# Mutating a nanobody against 2'-5' RNA ligase

Target, a 2'-5' RNA ligase from Actinomycetes: MRTVGVSIAVPEPYFSQLREMRRAAGDPQADAVPPHVTLMPPTEVADGLIPAFTTHLHDVARDFAPFDMILRGTGTFRPTSPVVFVQLAQGVDSCEQLESAVRSGPIGRDLEFRYHPHVTIAHHVDDGALTHAFEVNKHYEAAFTVSEFHLYFQEDDGVWSPVEAFPLQG

Starting nanobody binder, numbered sequentially along the chain: QVQLVESGGGLVRTGGSLRLSCAASGSIPWDNRHKWYRQAPGLQREWIATIGGYDFVLYASSVEGRFTGSRENEETVYLYLNNLEPEDTAVYYCEVLSFGKIRRYWGQGTQVTVSS

The two are predicted to dock like this:
């Protein structure tokens, strides 16, 4: 068994900017989890299924074209979840379609909540820190082309590392 | 080309201290994460410490309280080895993970030998 995730990585200079926002919020995960848009949340997977899952991810990437993403402004999942994030102003439909395709393979998941693509910038901090992160970053904007997504493993020290890129070729 | 160089190893007596350094040269992206590992003869490589940022350092339980990791800048990290014991004898390696390239880089290692 190992814990995997599938995500769209945010390129530079936005990678560094978003990671610094998370550090500034005091989030202890800022250096353990790179900035990302989740396609599959942390999921325990038998080691024997990883090759089939990887093949599925390549098949998904083959079917989808690169697309533009715009990050703009902040949102929060409070009171349901103590999270502040940067919202997508563009690319939501593409992320929704990718997420659906990713979870329709050998590692299937039923959703408990509607998928909402976002970039987390504060979690595991108190409510005051969440509100501060929300307010100070509310004018943030980023724009880039999404040309791939990544498979991540959670390592023995609890930090997340990318292990393979899946170029969009559709 | 990425080049990582560990240094600072050597022979010390039980109870002694060393400072290991890991210096990167060339084009390593500074959005990296550094780790320290060690490998004693005939054993598997053992994770010791993870250095993500200036305030983010994790330690394996076998070294916590005796070893201290720190970052000088984006290119250079240290591992301070204190109260060394013979079982700390190993080759110590630095690893850097480049998130942009999805690639791990290793140095050649530096030998630490602790005599009784």
């Amino acid at each position: 068994m190992r814990t995997v995730g599938v995500s769209i990585a945010v390129p530079e200079p936005y990678f560094s900017q978003l990671r610094e926002m998370r550090r500034a919020a005091g989030d202890p995960q800022a250096d353990a989890v790179p900035p990302h848009v989740t396609l599959m949340p942390p999921t325990e997977v038998a080691d024997g299924l990883i090759p089939a899952f990887t093949t599925h991810l390549h098949d998904v990437a083959r079917d989808f074209a690169p697309f533009d993403m715009i990050l703009r402004g902040t949102g929060t999942f409070r009171p349901t979840s103590p999270v502040v994030f940067v919202q997508l102003a563009q690319g939501v439909d593409s992320c929704e379609q990718l997420e659906s395709a990713v979870r329709s393979g050998p590692i299937g998941r039923d959703l408990e909540f509607r998928y909402h693509p976002h970039v987390t910038i504060a979690h595991h901090v108190d409510d005051g820190a969440l509100t501060h992160a929300f307010e100070v970053n509310k004018h943030y904007e980023a724009a880039f082309t999404v040309s791939e997504f990544h498979l991540y493993f959670q390592e023995d020290d609890g930090v997340w590392s990318p292990v393979e890129a899946f170029p969009l070729q559709g | 080309q990425v080049q990582l160089v560990e240094s600072g190893g050597g022979l010390v007596r039980t109870g002694g201290s060393l400072r290991l350094s890991c210096a990167a040269s060339g084009s390593i992206p500074w959005d990296n994460r550094h780790k320290w590992y060690r490998q004693a003869p005939g054993l598997q490589r053992e994770w010791i410490a993870t250095i993500g940022g200036y305030d983010f350092v994790l330690y394996a339980s076998s070294v916590e309280g005796r070893f201290t990791g720190s970052r000088e800048n984006e290119e250079t990290v240290y591992l301070y080895l204190n109260n060394l014991e013979p079982e700390d004898t190993a080759v110590y390696y630095c690893e850097v993970l480049s998130f942009g390239k999805i690639r791990r880089y290793w140095g050649q290692g530096t030998q630490v030998t602790v005599s009784s």

All structures and binding outcomes here are computed rather than measured, and they may be mistaken.

## Leucine 58 to histidine, arginine 104 to tyrosine

With these mutations in the binder, is the modelled complex more or less stable?

Result: Less stable, so the starting sequence remains the working design. There, Leu58 in CDR2 rests against target Asp157, and Arg104 in CDR3 forms a salt bridge with target Glu155. The variant has no reliable pose. Tyrosine cannot replace the positive charge, which may matter, but either mutation could be responsible.

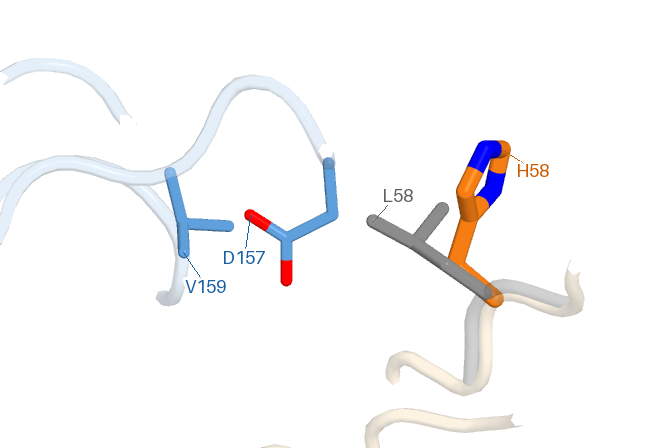
Leucine 58 to histidine, overlaid on the earlier pose near target Asp157 and Val159, with the old side chain gray, the new one orange and target residues blue. The close-ups each come from a single predicted structure, whose polar contacts are dashed; the text goes by what most predictions agree on, which may be fewer bonds.

## Glycine 53 to alanine, phenylalanine 56 to tyrosine

Could these CDR2 mutations tighten the predicted hold on the target?

Result: No, it is far looser. Binder Gly53 only grazes target Asp31, while Phe56 lies against target Asp31, Ala32 and Val159. An added methyl or hydroxyl group might crowd this area, but the variant cannot be placed with confidence, so the cause stays open.

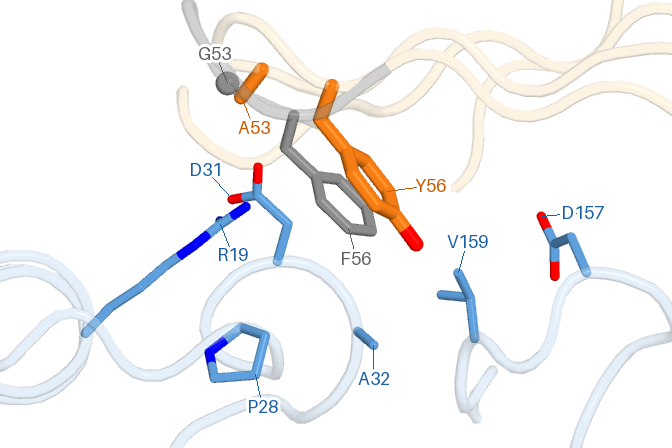
Glycine 53 to alanine and phenylalanine 56 to tyrosine, near target Asp31, Ala32 and Val159.

## Tyrosine 54 to serine, leucine 58 to lysine

What is the computed verdict on this CDR2 pair: tighter, looser or the same binding?

Result: Tighter, and this becomes the working design. Binder Tyr54 has no consistent contact, and serine just brushes target Arg23 and Asp31. Lys58 touches target Asp157 more lightly than leucine does. These contacts explain little, though a positive charge near an acidic loop may help.

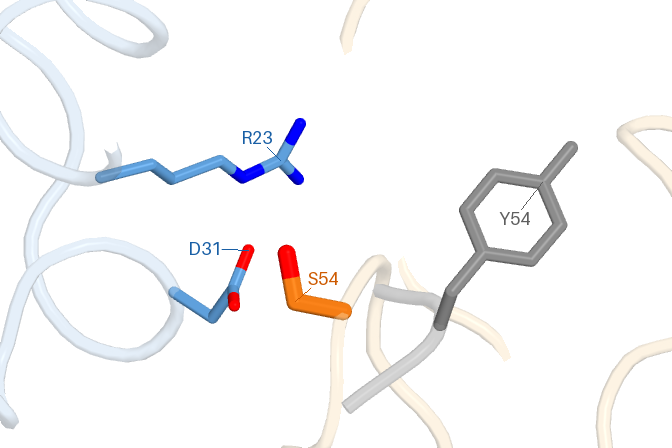
Tyrosine 54 to serine, near target Arg23 and Asp31.

## Aspartate 31 to proline, arginine 33 to glutamine

Does this CDR1 variant lose predicted affinity?

Result: Yes, affinity falls. In the working design, binder Arg33 makes a salt bridge and a hydrogen bond with target Asp31, whereas neutral glutamine only skims target Val159, Trp160 and Ser161. Pro31 keeps the aspartate's contact with target Phe15 and adds Glu12, but binder Trp30 loses its packing on target Pro11, Glu12 and Phe15. The missing charge and a disturbed loop could both contribute.

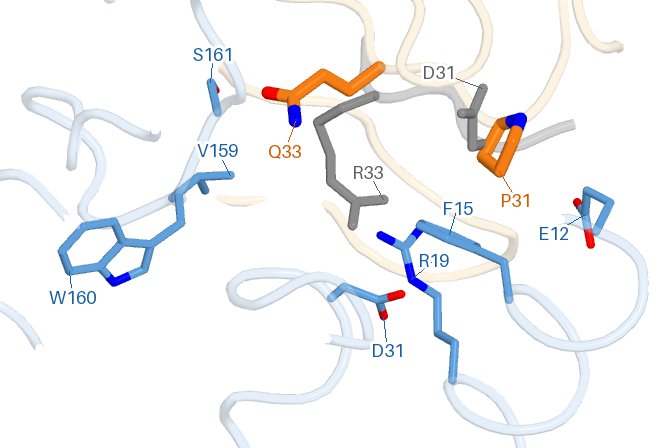
Aspartate 31 to proline and arginine 33 to glutamine, near target Phe15, Asp31 and Val159.

## Phenylalanine 56 to valine

Is this variant expected to bind any differently from the working design?

Result: Yes, more weakly. The binder's aromatic ring covers target Asp31, Ala32 and Val159, while valine makes no lasting contact. It is probably too short to reach. New packing by binder Lys58 on target Asp157 and by Leu97 on target Pro162 does not compensate.

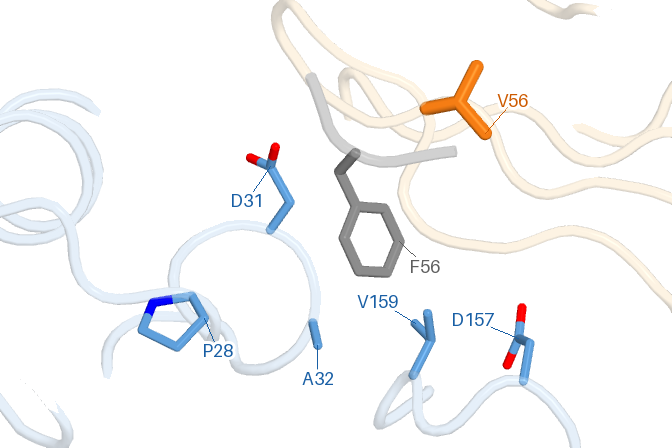
Phenylalanine 56 to valine, near target Asp31, Ala32 and Val159.

## Aspartate 31 to serine

Would this CDR1 mutation make the modelled complex more or less stable?

Result: Much less stable. Binder Asp31 sits against target Phe15, and with serine no dependable pose emerges. That one contact hardly explains so large a drop. The aspartate may also shape CDR1 or favor the nearby positive charge of target Arg19.

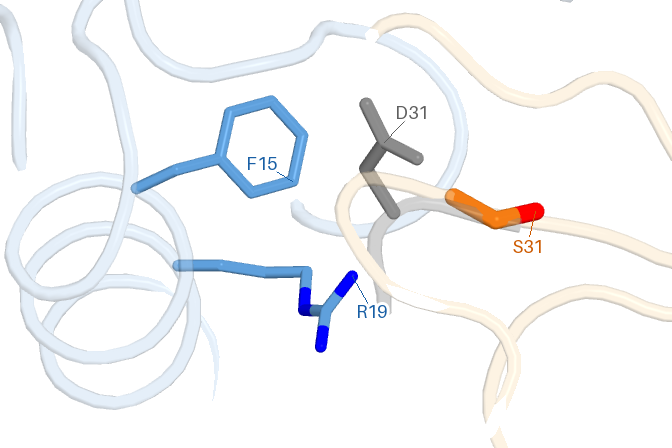
Aspartate 31 to serine, near target Phe15 and Arg19.

## Lysine 35 to isoleucine, phenylalanine 56 to asparagine

Could this pair give the binder a tighter predicted hold?

Result: No, a far looser one, with no trustworthy pose. Binder Lys35 in CDR1 forms salt bridges with target Glu155 and Asp157, which uncharged isoleucine cannot do. Small, polar asparagine also removes the ring lying on target Asp31, Ala32 and Val159. Both losses plausibly count.

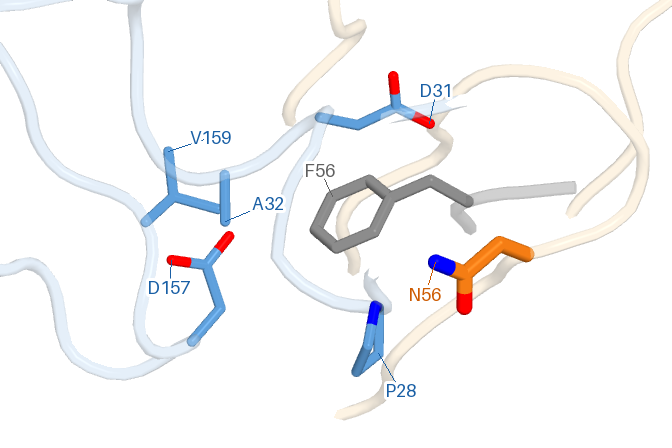
Phenylalanine 56 to asparagine, near target Asp31, Ala32 and Val159.

## Glycine 53 to proline, serine 98 to glycine

Is binding computed to be tighter, looser or the same with these mutations?

Result: Far looser, and the binder's placement becomes uncertain. Gly53 only brushes target Arg23 and Asp31, and Ser98 in CDR3 scarcely meets target Pro162, so lost contacts are an unlikely explanation. Proline restricts a backbone and glycine frees it, and either could distort its loop.

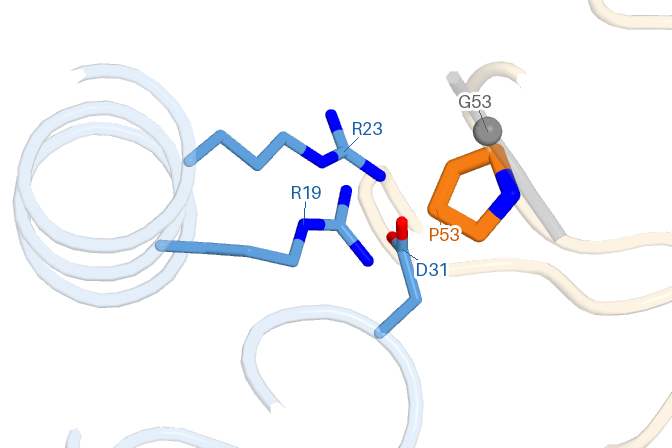
Glycine 53 to proline, overlaid on the earlier pose near target Arg19, Arg23 and Asp31.

## Asparagine 32 to tryptophan, glycine 100 to tyrosine

Does this variant give up any predicted affinity?

Result: Yes, affinity is lost. Binder Asn32 in CDR1 grazes target Arg19, and Gly100 in CDR3 grazes target His150. Trp32 finds no steady partner. Tyr100 settles on target Pro11, but binder Trp30 loses Pro11, Glu12 and Phe15, suggesting that the added bulk displaces existing packing.

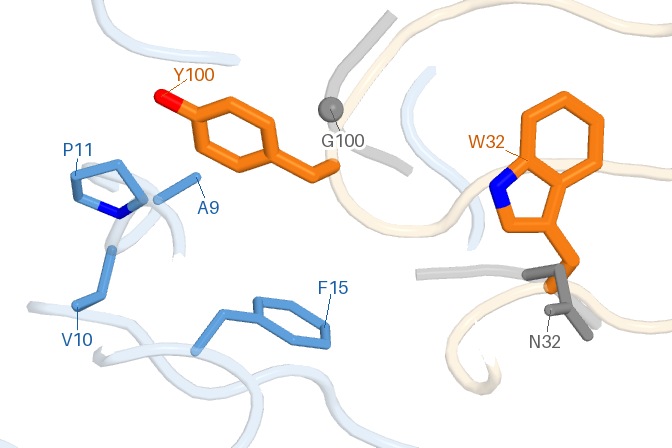
Asparagine 32 to tryptophan and glycine 100 to tyrosine, near target Pro11 and Phe15.

## Threonine 50 to tyrosine, phenylalanine 99 to asparagine

Should these mutations change the predicted strength of binding?

Result: Yes, it is much weaker, and no convincing pose is found. Binder Thr50 in CDR2 hydrogen-bonds to target Asp157, where tyrosine may be too large. Phe99 in CDR3 contacts target Pro34, Val159 and Pro162, a nonpolar surface that probably suits asparagine poorly. The two effects cannot be separated.

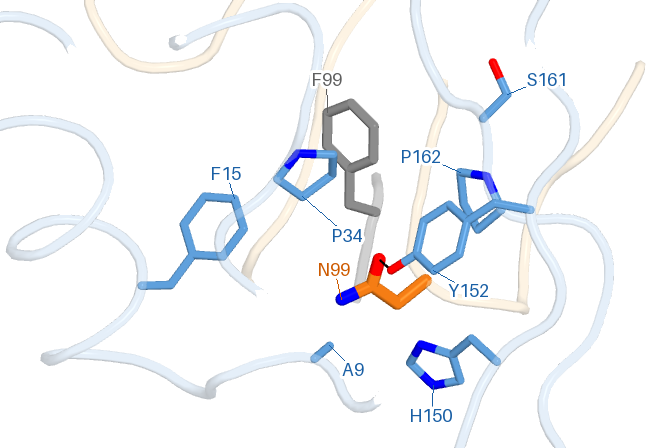
Phenylalanine 99 to asparagine, near target Phe15, Pro34 and Pro162.

## Glycine 53 to glutamine, serine 54 to tyrosine

If both go into CDR2, is the modelled complex more or less stable?

Result: About equally stable, and the working design is unchanged. The old residues only skim target Arg23 and Asp31. Gln53 now lies against target Arg19, while Tyr54 contacts target Arg19, Arg23 and Asp31 and hydrogen-bonds to Glu20. Both make backbone hydrogen bonds with target Asp31, but binder Trp30 loses target Pro11. The cost of stripping water from these charged residues may offset the new contacts.

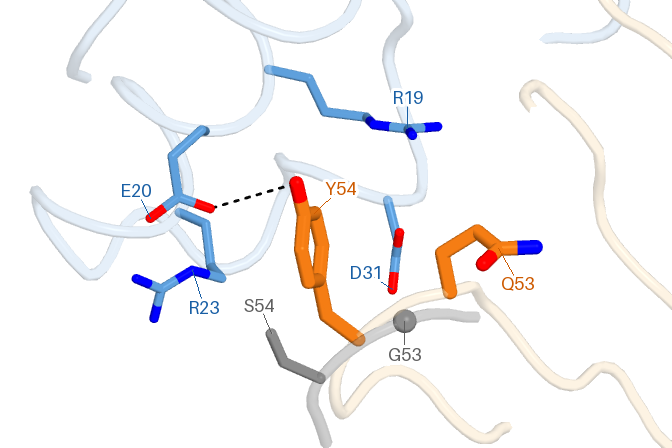
Glycine 53 to glutamine and serine 54 to tyrosine, near target Arg19, Glu20, Arg23 and Asp31.

## Leucine 97 to asparagine, isoleucine 102 to leucine

Could these CDR3 mutations strengthen the predicted hold?

Result: No, it is far looser. Binder Leu97 rests on target Ser161, and Ile102 lies along target His150 and the strand from Pro162 to Ala165. The variant lacks a credible pose. Asparagine's polarity or leucine's different branching could spoil the fit against this strand.

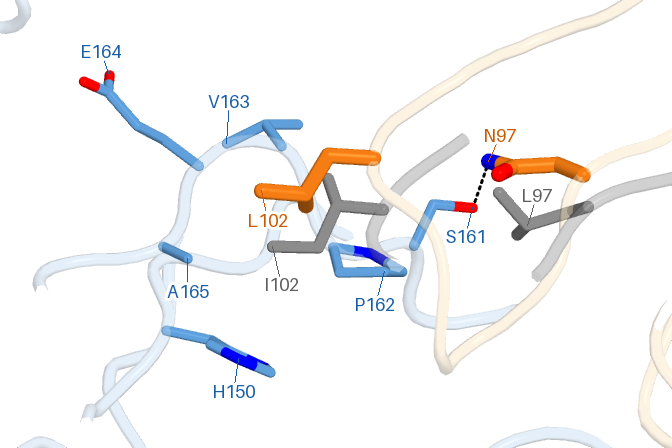
Leucine 97 to asparagine and isoleucine 102 to leucine, near target His150 and Ser161 to Ala165.

## Tryptophan 30 to arginine

What is the computed verdict on this CDR1 mutation: tighter, looser or the same?

Result: Tighter, and Arg30 joins the working design. Tryptophan's packing on target Pro11, Glu12 and Phe15 gives way to a backbone hydrogen bond with target Arg19. Binder Asn32 also gains one with Arg19, and binder Asp31 gains one with target Glu12, despite their like charges. The ring is therefore dispensable, and removing it may let CDR1 settle closer to the target helix.

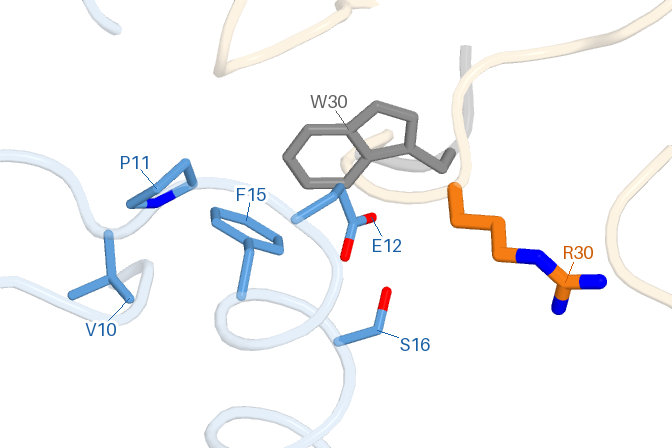
Tryptophan 30 to arginine, near target Pro11, Glu12 and Phe15.

## Histidine 34 to phenylalanine, leucine 97 to valine

Does this variant lose predicted affinity for the target?

Result: No, it gains affinity, and both mutations are carried forward. Binder position 34 in CDR1 has no steady contact before or after, and Val97 gives up leucine's contact with target Ser161. The pose shifts, however. Binder Asp31 leaves target Glu12 for a salt bridge with Arg19, binder Arg33 gains one with target Asp157, and framework Trp47 reaches target Asp156. Arg30 loses its hydrogen bond. The benefit seems indirect, through better charge pairing, and neither mutation can take sole credit.

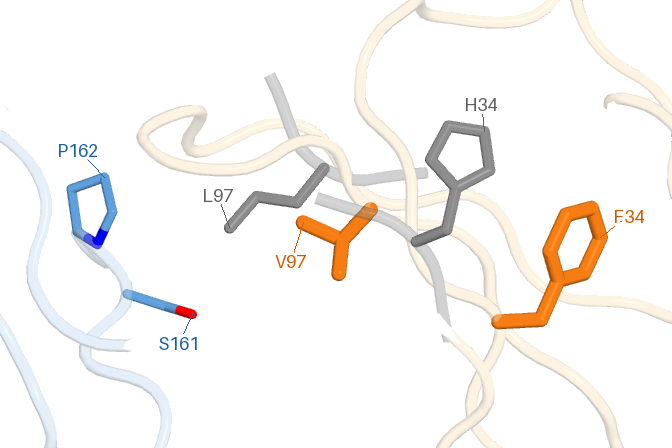
Histidine 34 to phenylalanine and leucine 97 to valine, with target Ser161 and Pro162.

## Phenylalanine 56 to isoleucine, phenylalanine 99 to tyrosine

Is this variant expected to bind differently from the working design?

Result: Yes, far more weakly, with no reliable pose. In the shifted interface, binder Phe56 contacts target Val159, and Phe99 nestles among target Phe15, Arg19, Asp31 to Pro34, and Val159. Isoleucine may fall short, as valine appears to, or tyrosine's hydroxyl may not fit.

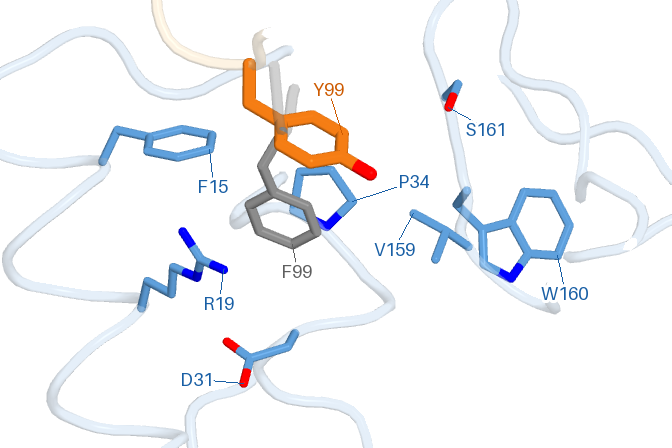
Phenylalanine 99 to tyrosine, overlaid on the earlier pose near target Phe15, Arg19, Pro34 and Val159.

## Asparagine 32 to alanine, arginine 33 to alanine

Would these CDR1 mutations leave the modelled complex more or less stable?

Result: Much less stable, and the variant cannot be confidently placed. Binder Asn32 has no consistent contact, but Arg33 forms salt bridges with target Glu155 and Asp157, rests on Val159 and hydrogen-bonds to Ser161. Alanine has neither the charge nor the reach, making the arginine the likelier loss.

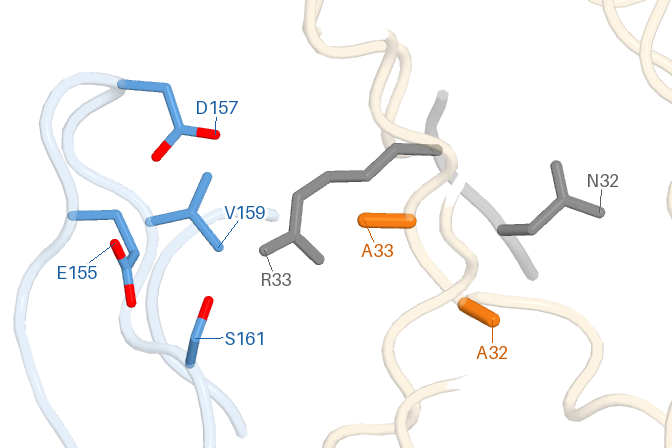
Asparagine 32 and arginine 33 to alanine, near target Glu155, Asp157, Val159 and Ser161.

## Asparagine 32 to serine, glycine 100 to valine

Could this pair tighten the predicted hold?

Result: No, it is looser. Neither residue at binder position 32 engages the target steadily. Gly100 brushes target Phe15, Pro34 and Pro162, while valine presses on Phe15. Binder Phe56 and Phe99 gain some packing, but binder Asp31 and Arg33 lose their salt bridges. The extra bulk may nudge those charges out of register.

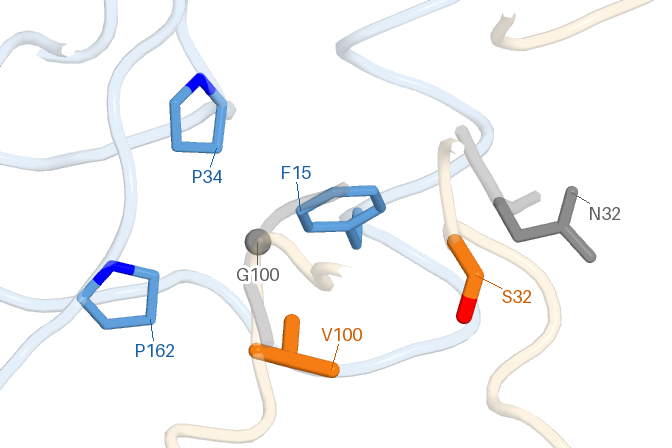
Asparagine 32 to serine and glycine 100 to valine, near target Phe15, Pro34 and Pro162.

## Phenylalanine 99 to tyrosine

With this mutation alone, is computed binding tighter, looser or the same?

Result: Far looser, with no dependable pose. The binder's phenylalanine is surrounded by target Phe15, Arg19, Asp31 to Pro34, and Val159, and tyrosine adds only a hydroxyl. The pocket probably lacks room or a hydrogen-bond partner for it. This mutation could by itself account for the earlier drop alongside Ile56.

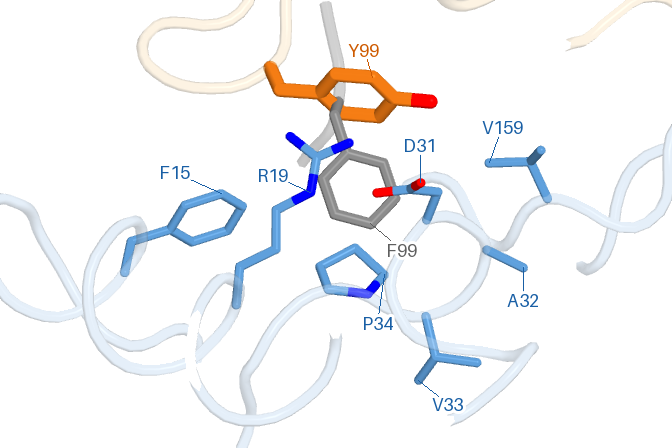
Phenylalanine 99 to tyrosine, overlaid on the earlier pose near target Phe15, Arg19, Asp31 to Pro34, and Val159.

## The final design

The best design overall carries tryptophan 30 to arginine, histidine 34 to phenylalanine, tyrosine 54 to serine, leucine 58 to lysine and leucine 97 to valine. It is predicted to bind far better than the start, with a confidently modelled interface.

Final sequence: QVQLVESGGGLVRTGGSLRLSCAASGSIPRDNRFKWYRQAPGLQREWIATIGGSDFVKYASSVEGRFTGSRENEETVYLYLNNLEPEDTAVYYCEVVSFGKIRRYWGQGTQVTVSS

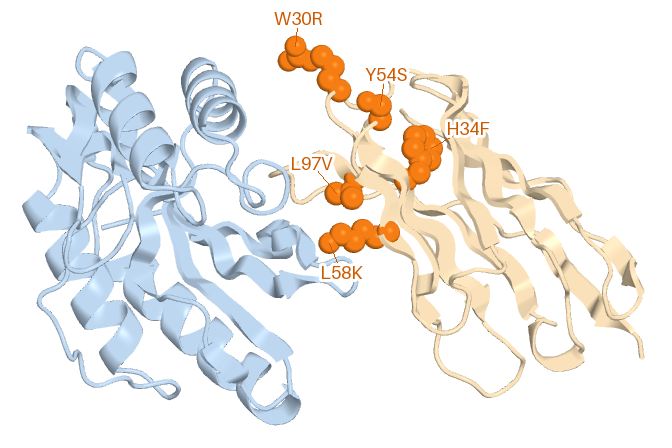
The final complex, with the target pale blue, the binder pale orange and the side chains that differ from the start as orange spheres.

## What this target wants from a binder

The predictions favor positive side chains facing the target's acidic patch. Binder Arg33 and Lys35 pair with Glu155 and Asp157, and binder Arg104 with Glu155. Binder Thr50 supplies a hydrogen bond to Asp157, and Trp47 covers Asp156 and Asp157. On the target helix, Arg19 takes a negative partner, binder Asp31.

They also favor closely fitted nonpolar groups: binder Phe99 in the pocket between target Phe15, Pro34 and Val159, Phe56 against target Val159, and Ile102 along the target strand from Pro162 to Ala165. None of the retained mutations makes a main contact in the final complex, so they probably help by positioning these residues.

Single mutations argue against tyrosine at binder position 99, valine at 56 and serine at 31. Paired mutations suggest, less firmly, avoiding neutral residues at 33, 35 and 104, proline at 53 and bulk at 100. Extra contacts alone do not ensure tighter predicted binding, especially when they come at the cost of salt bridges.